# Reading an antibody interface on a putative quinol monooxygenase

The target is a putative quinol monooxygenase from Sphingobium; the chain shown may be one domain of it.

Target sequence: MIARHYIIHARQGEEKSVKAGLVELVELARSTPGCRGIDLLHDLDNGCRFFFLETWESVEAHKSAVNPDASALLARLIPLFDGRPEAAYCGKVSTA

The binder is an antibody Fv, a heavy and a light variable domain.

Starting binder, heavy chain then light chain: VH: EVQLVQSGAEVKKPGESLKISCKASGYSYAKHFLGWVRQMPGKGLEWMGIIYPYDSFTRYSPSFQGQVTISADKSISTAYLQWSSLKASDTAMYYCARQDLLSFIIDYWGQGTLVTVSS VL: DIQMTQSPSSLSASVGDRVTITCQASQDIKDWLNWYQQKPGKAPKLLIYDATKLMTGVPSRFSGSGSGTDFTLTISSLQPEDIATYYCQQNEFPTPYTFGQGTKVEIK

Predicted starting complex, target first:
């Protein structure tokens, strides 16, 4: 099991629209084969910043995944972002 | 193999309509936009806009908004660039290109369609 | 719109020469800059993405550097097959993508 982490910045004034769109994206994307769950977090110190945290069976499962409905929503949300999302594949190192 | 195959060269007169095509194959296009780029004779490259073929979501460069129509037919993996009334200044090479949804990188280009508009 | 200014507009060099092409953005674009090669009569080909990352199959004599507003494409040892026009391109979405005006590279 691995994590796919995204950091997403909403354009100023678009925070509510981005939040609502990302909530909908969670619902569409969580059923994608190989996806084990998605957490959407909102930065308490920066109202424009969101964390979209996916858990996948493997890196290969994420790379091969196809979900046209989720991709279509993402395509419509991207113009509301301030730049492109930062992304990483992560393995768990420790839990405290 | 990723392929973007464009329709053939066109010779047109001012005021005529035109629709050129770009057929995509060899990849899952659910992860990509299809975009259009203009190159006027002896000039550089100009991004015109993109379409996500599955739902026809489009976004245009401000310079081309209202000047052209970008459309797609997802059942045959084909995108289109269309003019309702050509001008002599539309004479150019037109490329279709694959663009990643998240990174915005243009990594594959069609062979180009030369459009010549003259009296 | 973000303006991309390339320099020089053209150059002529000998086989084996080190060639440097520069690109300046009108505002900070981080490392979101790509380089394309367009040979005469052909479609553009992506060489370098995200300022420094070489596309698979591109010869190692090509390299990119820079961040922010100032970027450089270097050909460490010019070859005859490198005759082309080279374009930089910013891809900061949602801003419309813009290309530099191009740099034509010729062999003496």

Everything here, structures and outcomes alike, is computed; nothing has been measured in an assay.

Binder residues carry the prefix H: (heavy) or L: (light); residues without a prefix belong to the target. Numbers run sequentially along each chain.

The site combines a helical surface with a nearby loop. The helix offers small and greasy residues, P68, S71, A72 and A75, with the positive charge of R76 beside them. The loop offers G83, R84 and P85. In the starting model, the first two heavy-chain loops (CDR-H1 and CDR-H2) cover the helix: H:F33, H:Y52, H:Y54 and H:F57 pack there, and H:D55 forms a salt bridge with R76. CDR-H3 reaches towards Y6, L74, I78 and R84 through H:L102 and H:F104. The light chain meets R84 with L:W32 and L:D50, while L:F93 packs on I78 and P79.

Each trial changes the current lead, the best design so far. A change is carried forward only if it is predicted to improve binding.

## Trial 1: H:D55T/H:I105V

Annotation for the binder: H:D55T/H:I105V is predicted to make it bind the target worse, so the starting design remains the current lead. H:D55, in CDR-H2, holds R76 through a salt bridge. H:T55 has no charge and packs on A72 instead. H:I105V, in CDR-H3, keeps the same slight contact with R84. Losing the charge pairing probably matters, though the two changes are not separated.

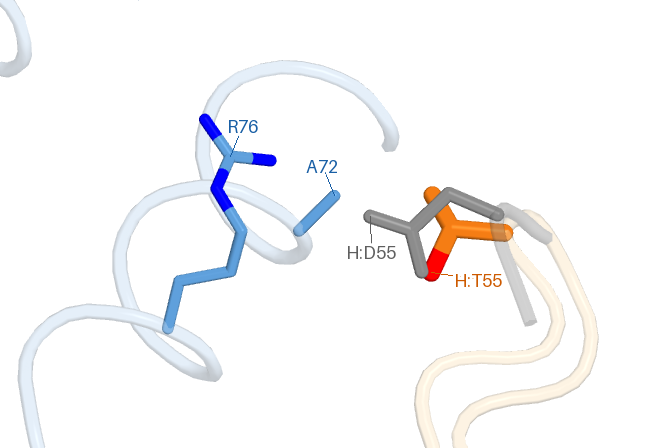
H:D55T beside target residues A72 and R76, with the old side chain gray, the new one orange and the target blue. Each close-up shows one of several predicted models, with close polar atoms joined by dashes; the text counts only contacts that most of the models share.

## Trial 2: H:S28E/H:F57L

Against the target, H:S28E/H:F57L is expected to make for an unchanged binder, and the current lead stays. In CDR-H1, H:E28 packs on V66, which H:S28 only grazed. In CDR-H2, H:L57 still packs on A75 and R76, as H:F57 did. Leucine is smaller than phenylalanine but also greasy, which may be why the swap is tolerated.

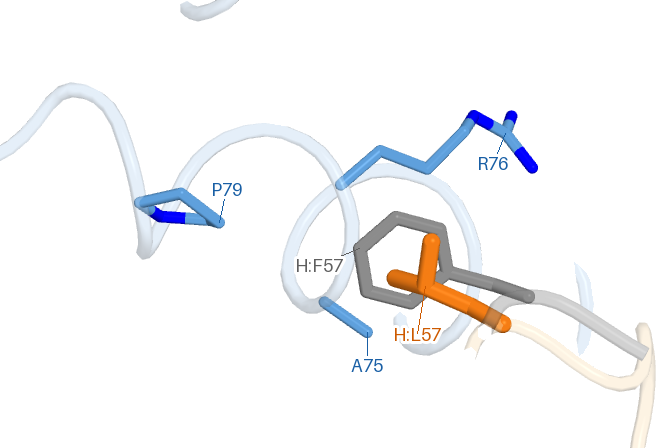
H:F57L near target residues A75, R76 and P79.

## Trial 3: L:F93L

If we introduce L:F93L, what we should see is steady predicted binding, with no new lead. L:F93 sits in CDR-L3 and packs on I78 and P79; the shorter L:L93 keeps no lasting contact with the target. As this change stands alone, the reading is direct: the aromatic contact here seems to add little to the computed result.

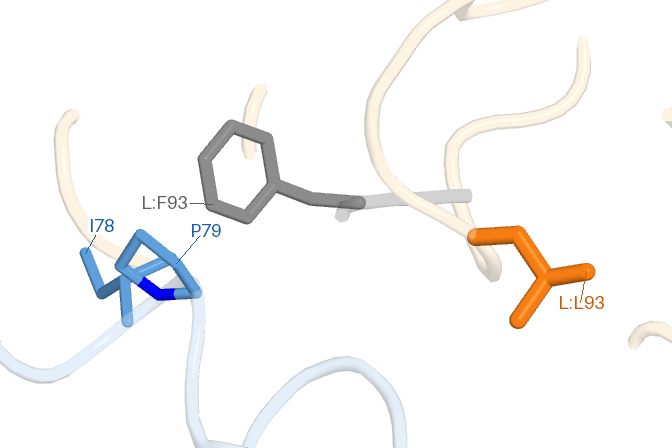
L:F93L near target residues I78 and P79.

## Trial 4: H:Y54N/H:L102T

Introducing H:Y54N/H:L102T into the binder sharply decreases its predicted affinity for the target, and the pair is dropped. H:Y54 packs on P68 from CDR-H2, and H:L102 packs on Y6, L74 and P85 from CDR-H3. With both replaced, the model settles on no reliable placement, so there are no new contacts to interpret. Both replacements are smaller and more polar, a likely poor match for greasy surfaces, but the blame cannot be divided.

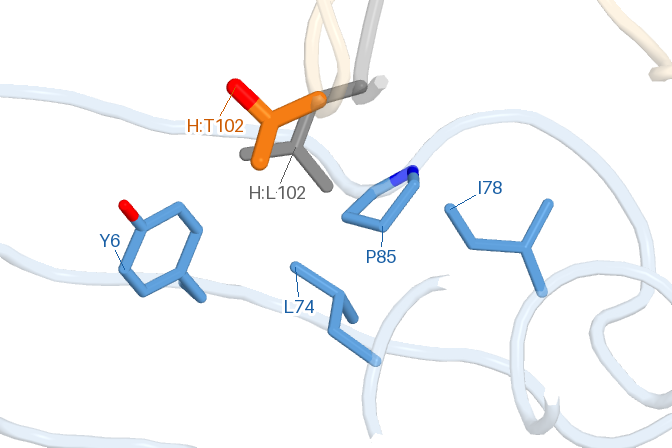
H:L102T near target residues Y6, L74, I78 and P85.

## Trial 5: H:F33Y/H:Y52I

Against the current lead, H:F33Y/H:Y52I likely loses on predicted binding, so neither change is kept. In CDR-H1, H:Y33 still packs on A75 and its side chain gains a hydrogen bond to that residue's backbone. In CDR-H2, H:Y52 packs on S71, A72 and A75, whereas H:I52 reaches only A75. H:F57 also loses A75. The smaller isoleucine may cover too little of the helix, but this pair alone cannot prove it.

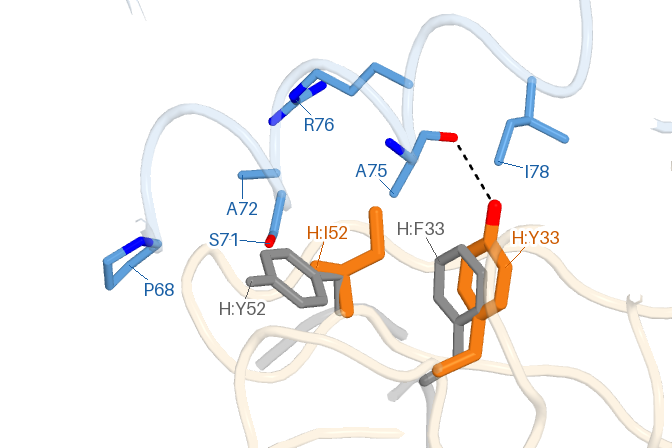
H:Y52I and H:F33Y near target residues P68, S71, A72, A75, R76 and I78.

## Trial 6: H:Y54V/H:F57E

Annotation for the binder: H:Y54V/H:F57E is predicted to make it bind the target worse, and the lead is unchanged. H:V54 still packs on P68, as H:Y54 did. H:F57 packs on A75 and R76, but H:E57 only grazes R76. H:K31 gains a hydrogen bond to the backbone of H62, evidently not enough to compensate. A charged side chain probably suits A75 poorly, though H:Y54V may share the cost.

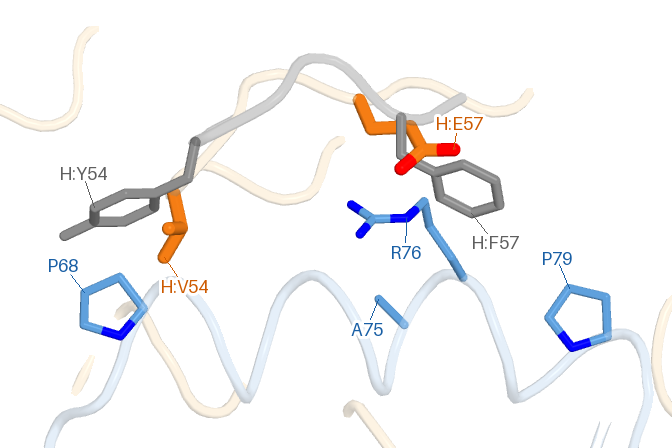
H:Y54V and H:F57E near target residues P68, A75, R76 and P79.

## Trial 7: H:R59D/H:S103L

Against the target, H:R59D/H:S103L is expected to make for a worse binder, and the lead stands. H:R59, in CDR-H2, touches P79 lightly; H:D59 loses that contact. In CDR-H3, H:L103 keeps the backbone hydrogen bond to R84 that H:S103 makes, and adds packing on R84. Meanwhile H:L102 lets go of Y6. These mixed shifts do not show which change is responsible.

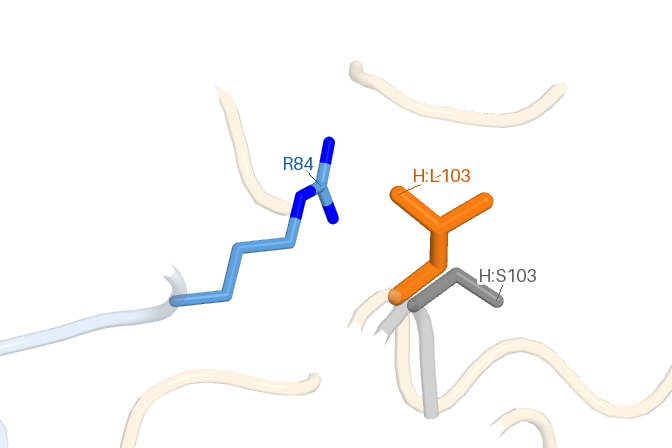
H:S103L near target residue R84.

## Trial 8: H:Y52I

If we introduce H:Y52I, what we should see is much looser predicted binding, so H:Y52 stays. This is the CDR-H2 tyrosine that packs on S71, A72 and A75. With isoleucine there, the model finds no dependable placement. The change is alone this time, so the predicted loss belongs to it. Isoleucine is greasy but lacks an aromatic ring, which suggests that greasiness alone is not enough here.

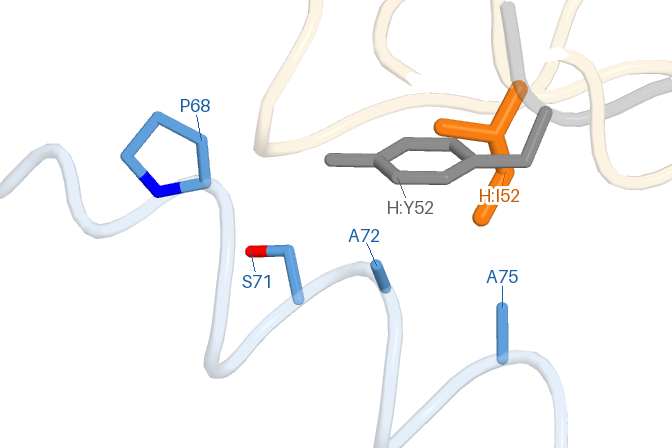
H:Y52I near target residues P68, S71, A72 and A75.

## Trial 9: H:L102W/L:P94D

Introducing H:L102W/L:P94D into the binder decreases its predicted affinity for the target, and the lead is kept. H:W102 packs on Y6, L74 and P85, exactly the residues H:L102 meets. In CDR-L3, L:P94 lightly touches R11, P79 and F81; L:D94 keeps only R11 and P79. The contacts barely change and do not explain the result. Tryptophan's extra bulk may be a burden, but that is only a possibility.

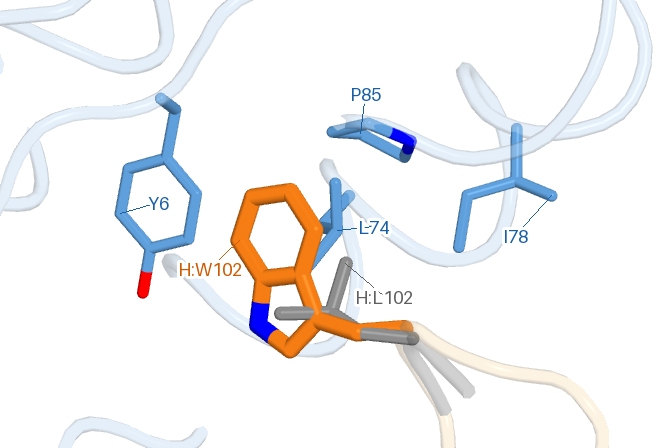
H:L102W near target residues Y6, L74, I78 and P85.

## Trial 10: H:S103E

Against the current lead, H:S103E likely ties on predicted binding, so it is not carried forward. H:S103 offers a backbone hydrogen bond to R84. H:E103 keeps it and adds a salt bridge with R4, while L:W32 gains packing on E86. Opposite charges make the new pairing sensible, yet it brings no predicted gain, and the contacts do not say why.

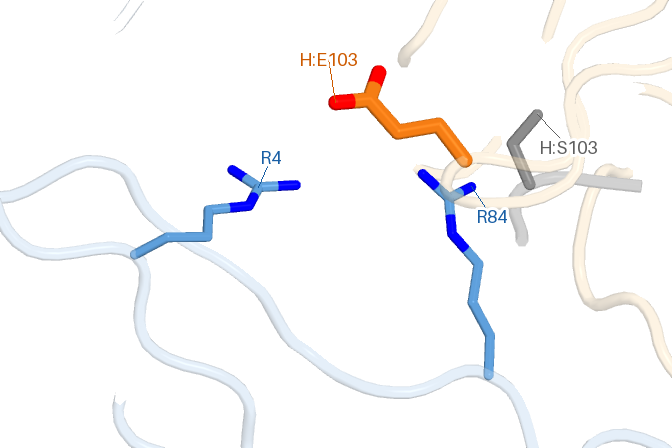
H:S103E near target residues R4 and R84.

## Trial 11: H:F33I/L:P94Y

Annotation for the binder: H:F33I/L:P94Y is predicted to make it bind the target no differently, and the lead stays put. H:F33 packs on A75; H:I33 has no steady target contact. In exchange, L:Y94 packs on I78 and P79, where L:P94 only grazed P79. The backbone hydrogen bond from H:S103 to R84 disappears. Gains and losses may cancel, with the larger tyrosine making up for contacts lost elsewhere.

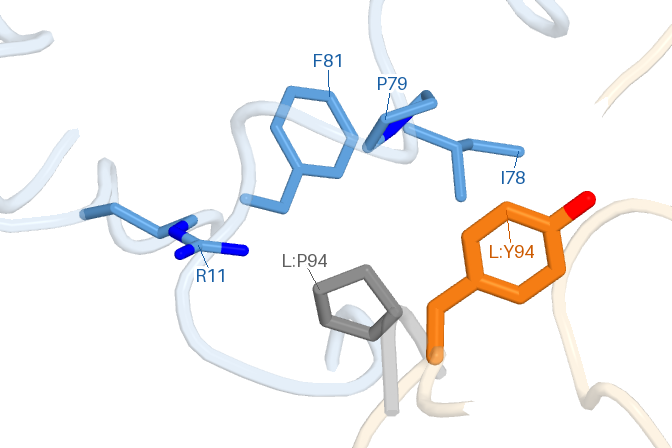
L:P94Y near target residues R11, I78, P79 and F81.

## Trial 12: H:D55R/L:P94D

Against the target, H:D55R/L:P94D is expected to make for a worse binder, and H:D55 remains. H:R55 trades the salt bridge with R76 for one with D69, and packs on P68 and A72. H:K31 also gains a hydrogen bond to the backbone of H62. On the other side, H:Y52 loses A75, H:F104 loses R84, and L:D94 retains only a light touch on R11. Positive charge near R76 is probably unfavorable, though L:P94D may contribute.

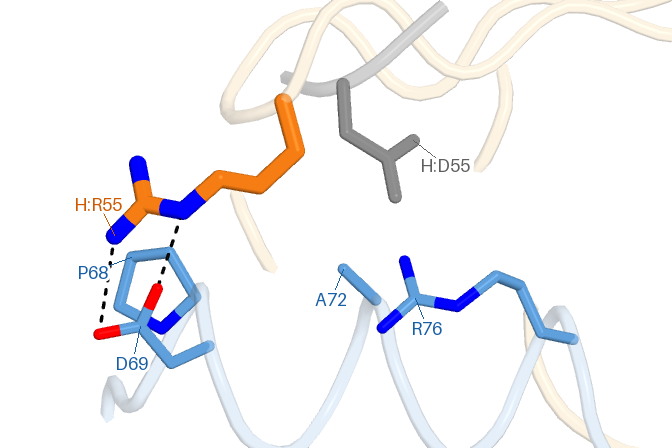
H:D55R near target residues P68, D69, A72 and R76.

## Trial 13: H:S28R/H:Y52G

If we introduce H:S28R/H:Y52G, what we should see is looser predicted binding, so the lead does not move. H:R28 loses the slight contact with V66, and H:G52 loses all the packing of H:Y52 on S71, A72 and A75. H:Y54 picks up S71, while H:F57 shifts from A75 and R76 to P79. H:L101 also loses S71. Glycine has no side chain to fill the space, a likely part of the loss.

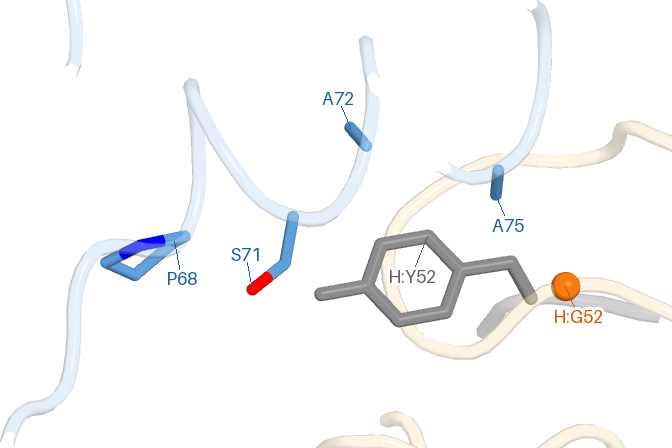
H:Y52G near target residues P68, S71, A72 and A75.

## Trial 14: H:S28D/H:Y52K

Introducing H:S28D/H:Y52K into the binder greatly decreases its predicted affinity for the target, and both changes are discarded. H:S28 only grazes V66, whereas H:Y52 packs on S71, A72 and A75. After the changes, the model offers no trustworthy placement for either residue. Lysine's charge probably fits this small, greasy patch badly, but H:S28D is not ruled out as a contributor.

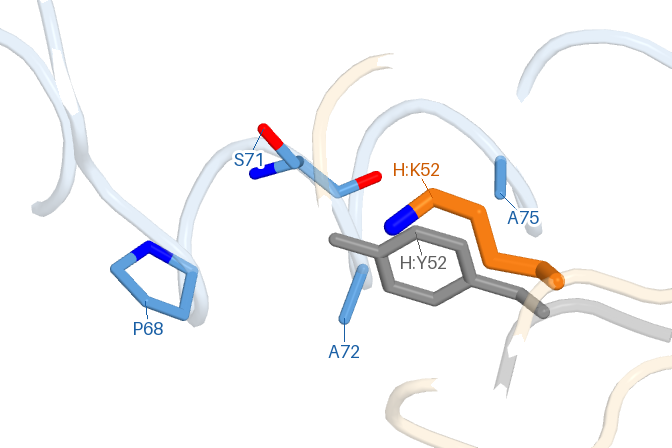
H:Y52K near target residues P68, S71, A72 and A75.

## Trial 15: L:W32Y

Against the current lead, L:W32Y likely wins on predicted binding and becomes the new lead. L:W32, in CDR-L1, packs on G83 and R84; L:Y32 packs on R84 alone. The change is isolated, so the predicted gain is its own, even though it makes fewer listed contacts. Tyrosine is smaller and more polar but still aromatic, which may suit the space beside R84 better.

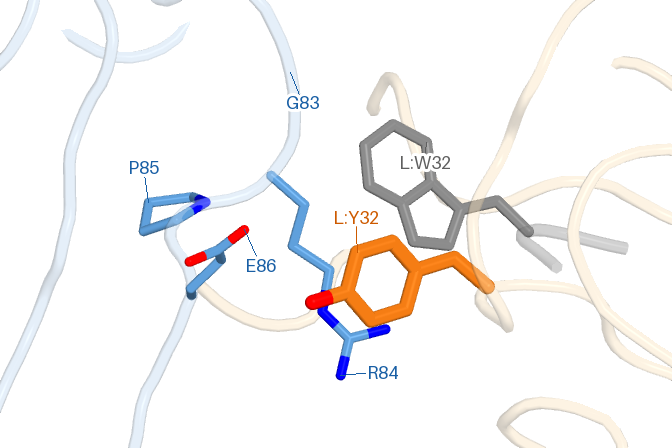
L:W32Y near target residues G83, R84, P85 and E86.

## Trial 16: H:A30V/H:Y52H

Annotation for the binder: H:A30V/H:Y52H, added to L:W32Y, is predicted to make it bind the target better, and the lead now carries all three. In CDR-H1, H:A30 packs on P68; the larger H:V30 reaches S71 too. H:H52 keeps the packing of H:Y52 on S71, A72 and A75. H:F33 loses I78. Added greasy surface at H:V30 may help, but the two changes share the credit.

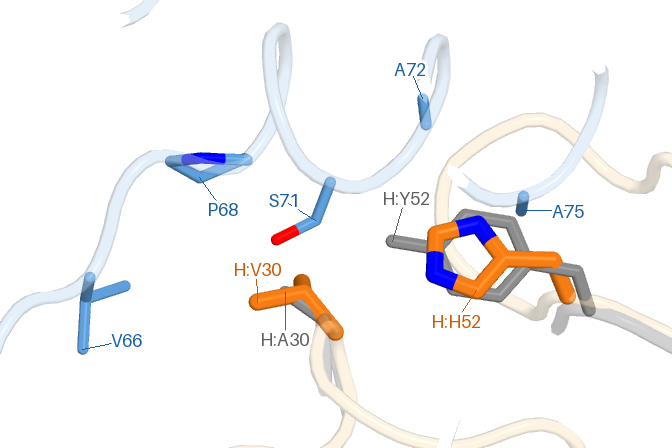
H:Y52H and H:A30V near target residues V66, P68, S71, A72 and A75.

## Trial 17: H:L34I/H:P53I

Against the target, H:L34I/H:P53I is expected to make for a better binder, and the pair joins the lead. H:34 lies in CDR-H1 and H:53 in CDR-H2. Neither position has a steady target contact before or after, so direct contacts do not explain the gain. An indirect effect on the loops is possible, but unproven.

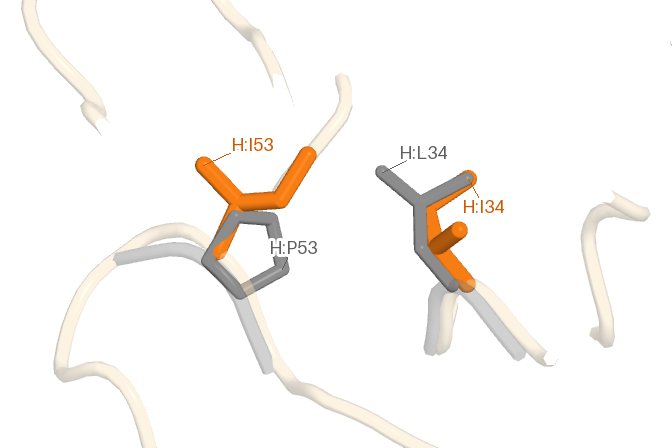
H:L34I and H:P53I, with no target residue close enough to be drawn.

## Trial 18: H:F104S/L:D31K

If we introduce H:F104S/L:D31K, what we should see is looser predicted binding, so the lead is retained. H:F104, in CDR-H3, packs on I78, R84 and P85; H:S104 has no steady contact. L:31, in CDR-L1, has none before or after. H:L102 gains P85 and L:E92 gains a hydrogen bond to the backbone of R84, but H:V30 loses S71, H:D55 loses A72 and H:L101 loses L74. Small, polar serine probably cannot replace the aromatic packing.

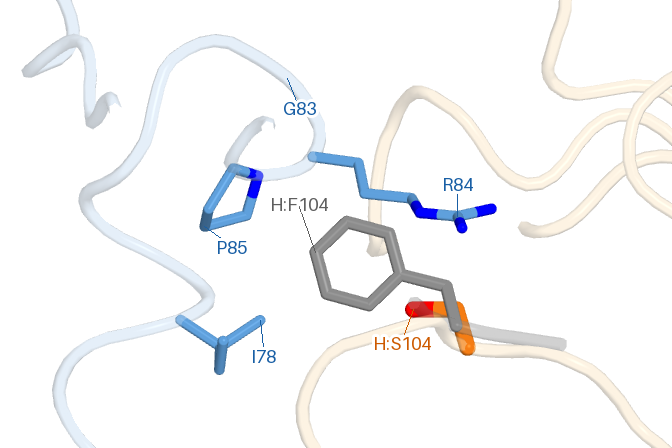
H:F104S near target residues I78, G83, R84 and P85.

## The overall best design

The best design is the lead from Trial 17, carrying L:W32Y, H:A30V/H:Y52H and H:L34I/H:P53I. Its binding is predicted to be far better than the starting design's, and its modelled interface is confident.

Final binder, heavy chain then light chain: VH: EVQLVQSGAEVKKPGESLKISCKASGYSYVKHFIGWVRQMPGKGLEWMGIIHIYDSFTRYSPSFQGQVTISADKSISTAYLQWSSLKASDTAMYYCARQDLLSFIIDYWGQGTLVTVSS VL: DIQMTQSPSSLSASVGDRVTITCQASQDIKDYLNWYQQKPGKAPKLLIYDATKLMTGVPSRFSGSGSGTDFTLTISSLQPEDIATYYCQQNEFPTPYTFGQGTKVEIK

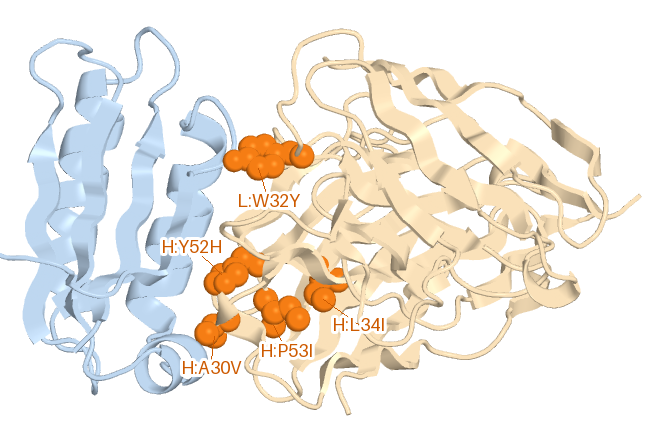
The whole final complex, with the target pale blue, the binder pale orange and the side chains that differ from the start shown as orange spheres.

## What this target wants from a binder

The predictions favor an aromatic side chain at H:52, against S71, A72 and A75. Tyrosine and histidine both serve, while isoleucine alone fails badly; glycine and lysine also fare poorly, each with a companion change. Nearby, valine at H:30 looks useful against P68 and S71, though it was tested only with H:Y52H.

Keep a negative charge at H:55 to meet R76. Threonine and arginine both accompany predicted losses, again in pairs. Keep H:57 greasy: leucine appears tolerable and glutamate risky. H:Y54 is best left alone, since both pairs that replace it do worse.

In CDR-H3, the predictions favor leucine at H:102 for Y6 and L74, and phenylalanine at H:104 for I78, R84 and P85. The evidence at both comes from paired changes. At H:103, glutamate is neutral, so an extra salt bridge is no guarantee of a gain.

On the light chain, tyrosine at L:32 is the clearest improvement beside R84, and L:D50 supplies an untested but fitting negative charge to the same residue. L:93 tolerates leucine. Avoid small or polar replacements where the binder covers greasy surface, and do not judge a change by its contacts alone: H:L34I/H:P53I is predicted to help without touching the target.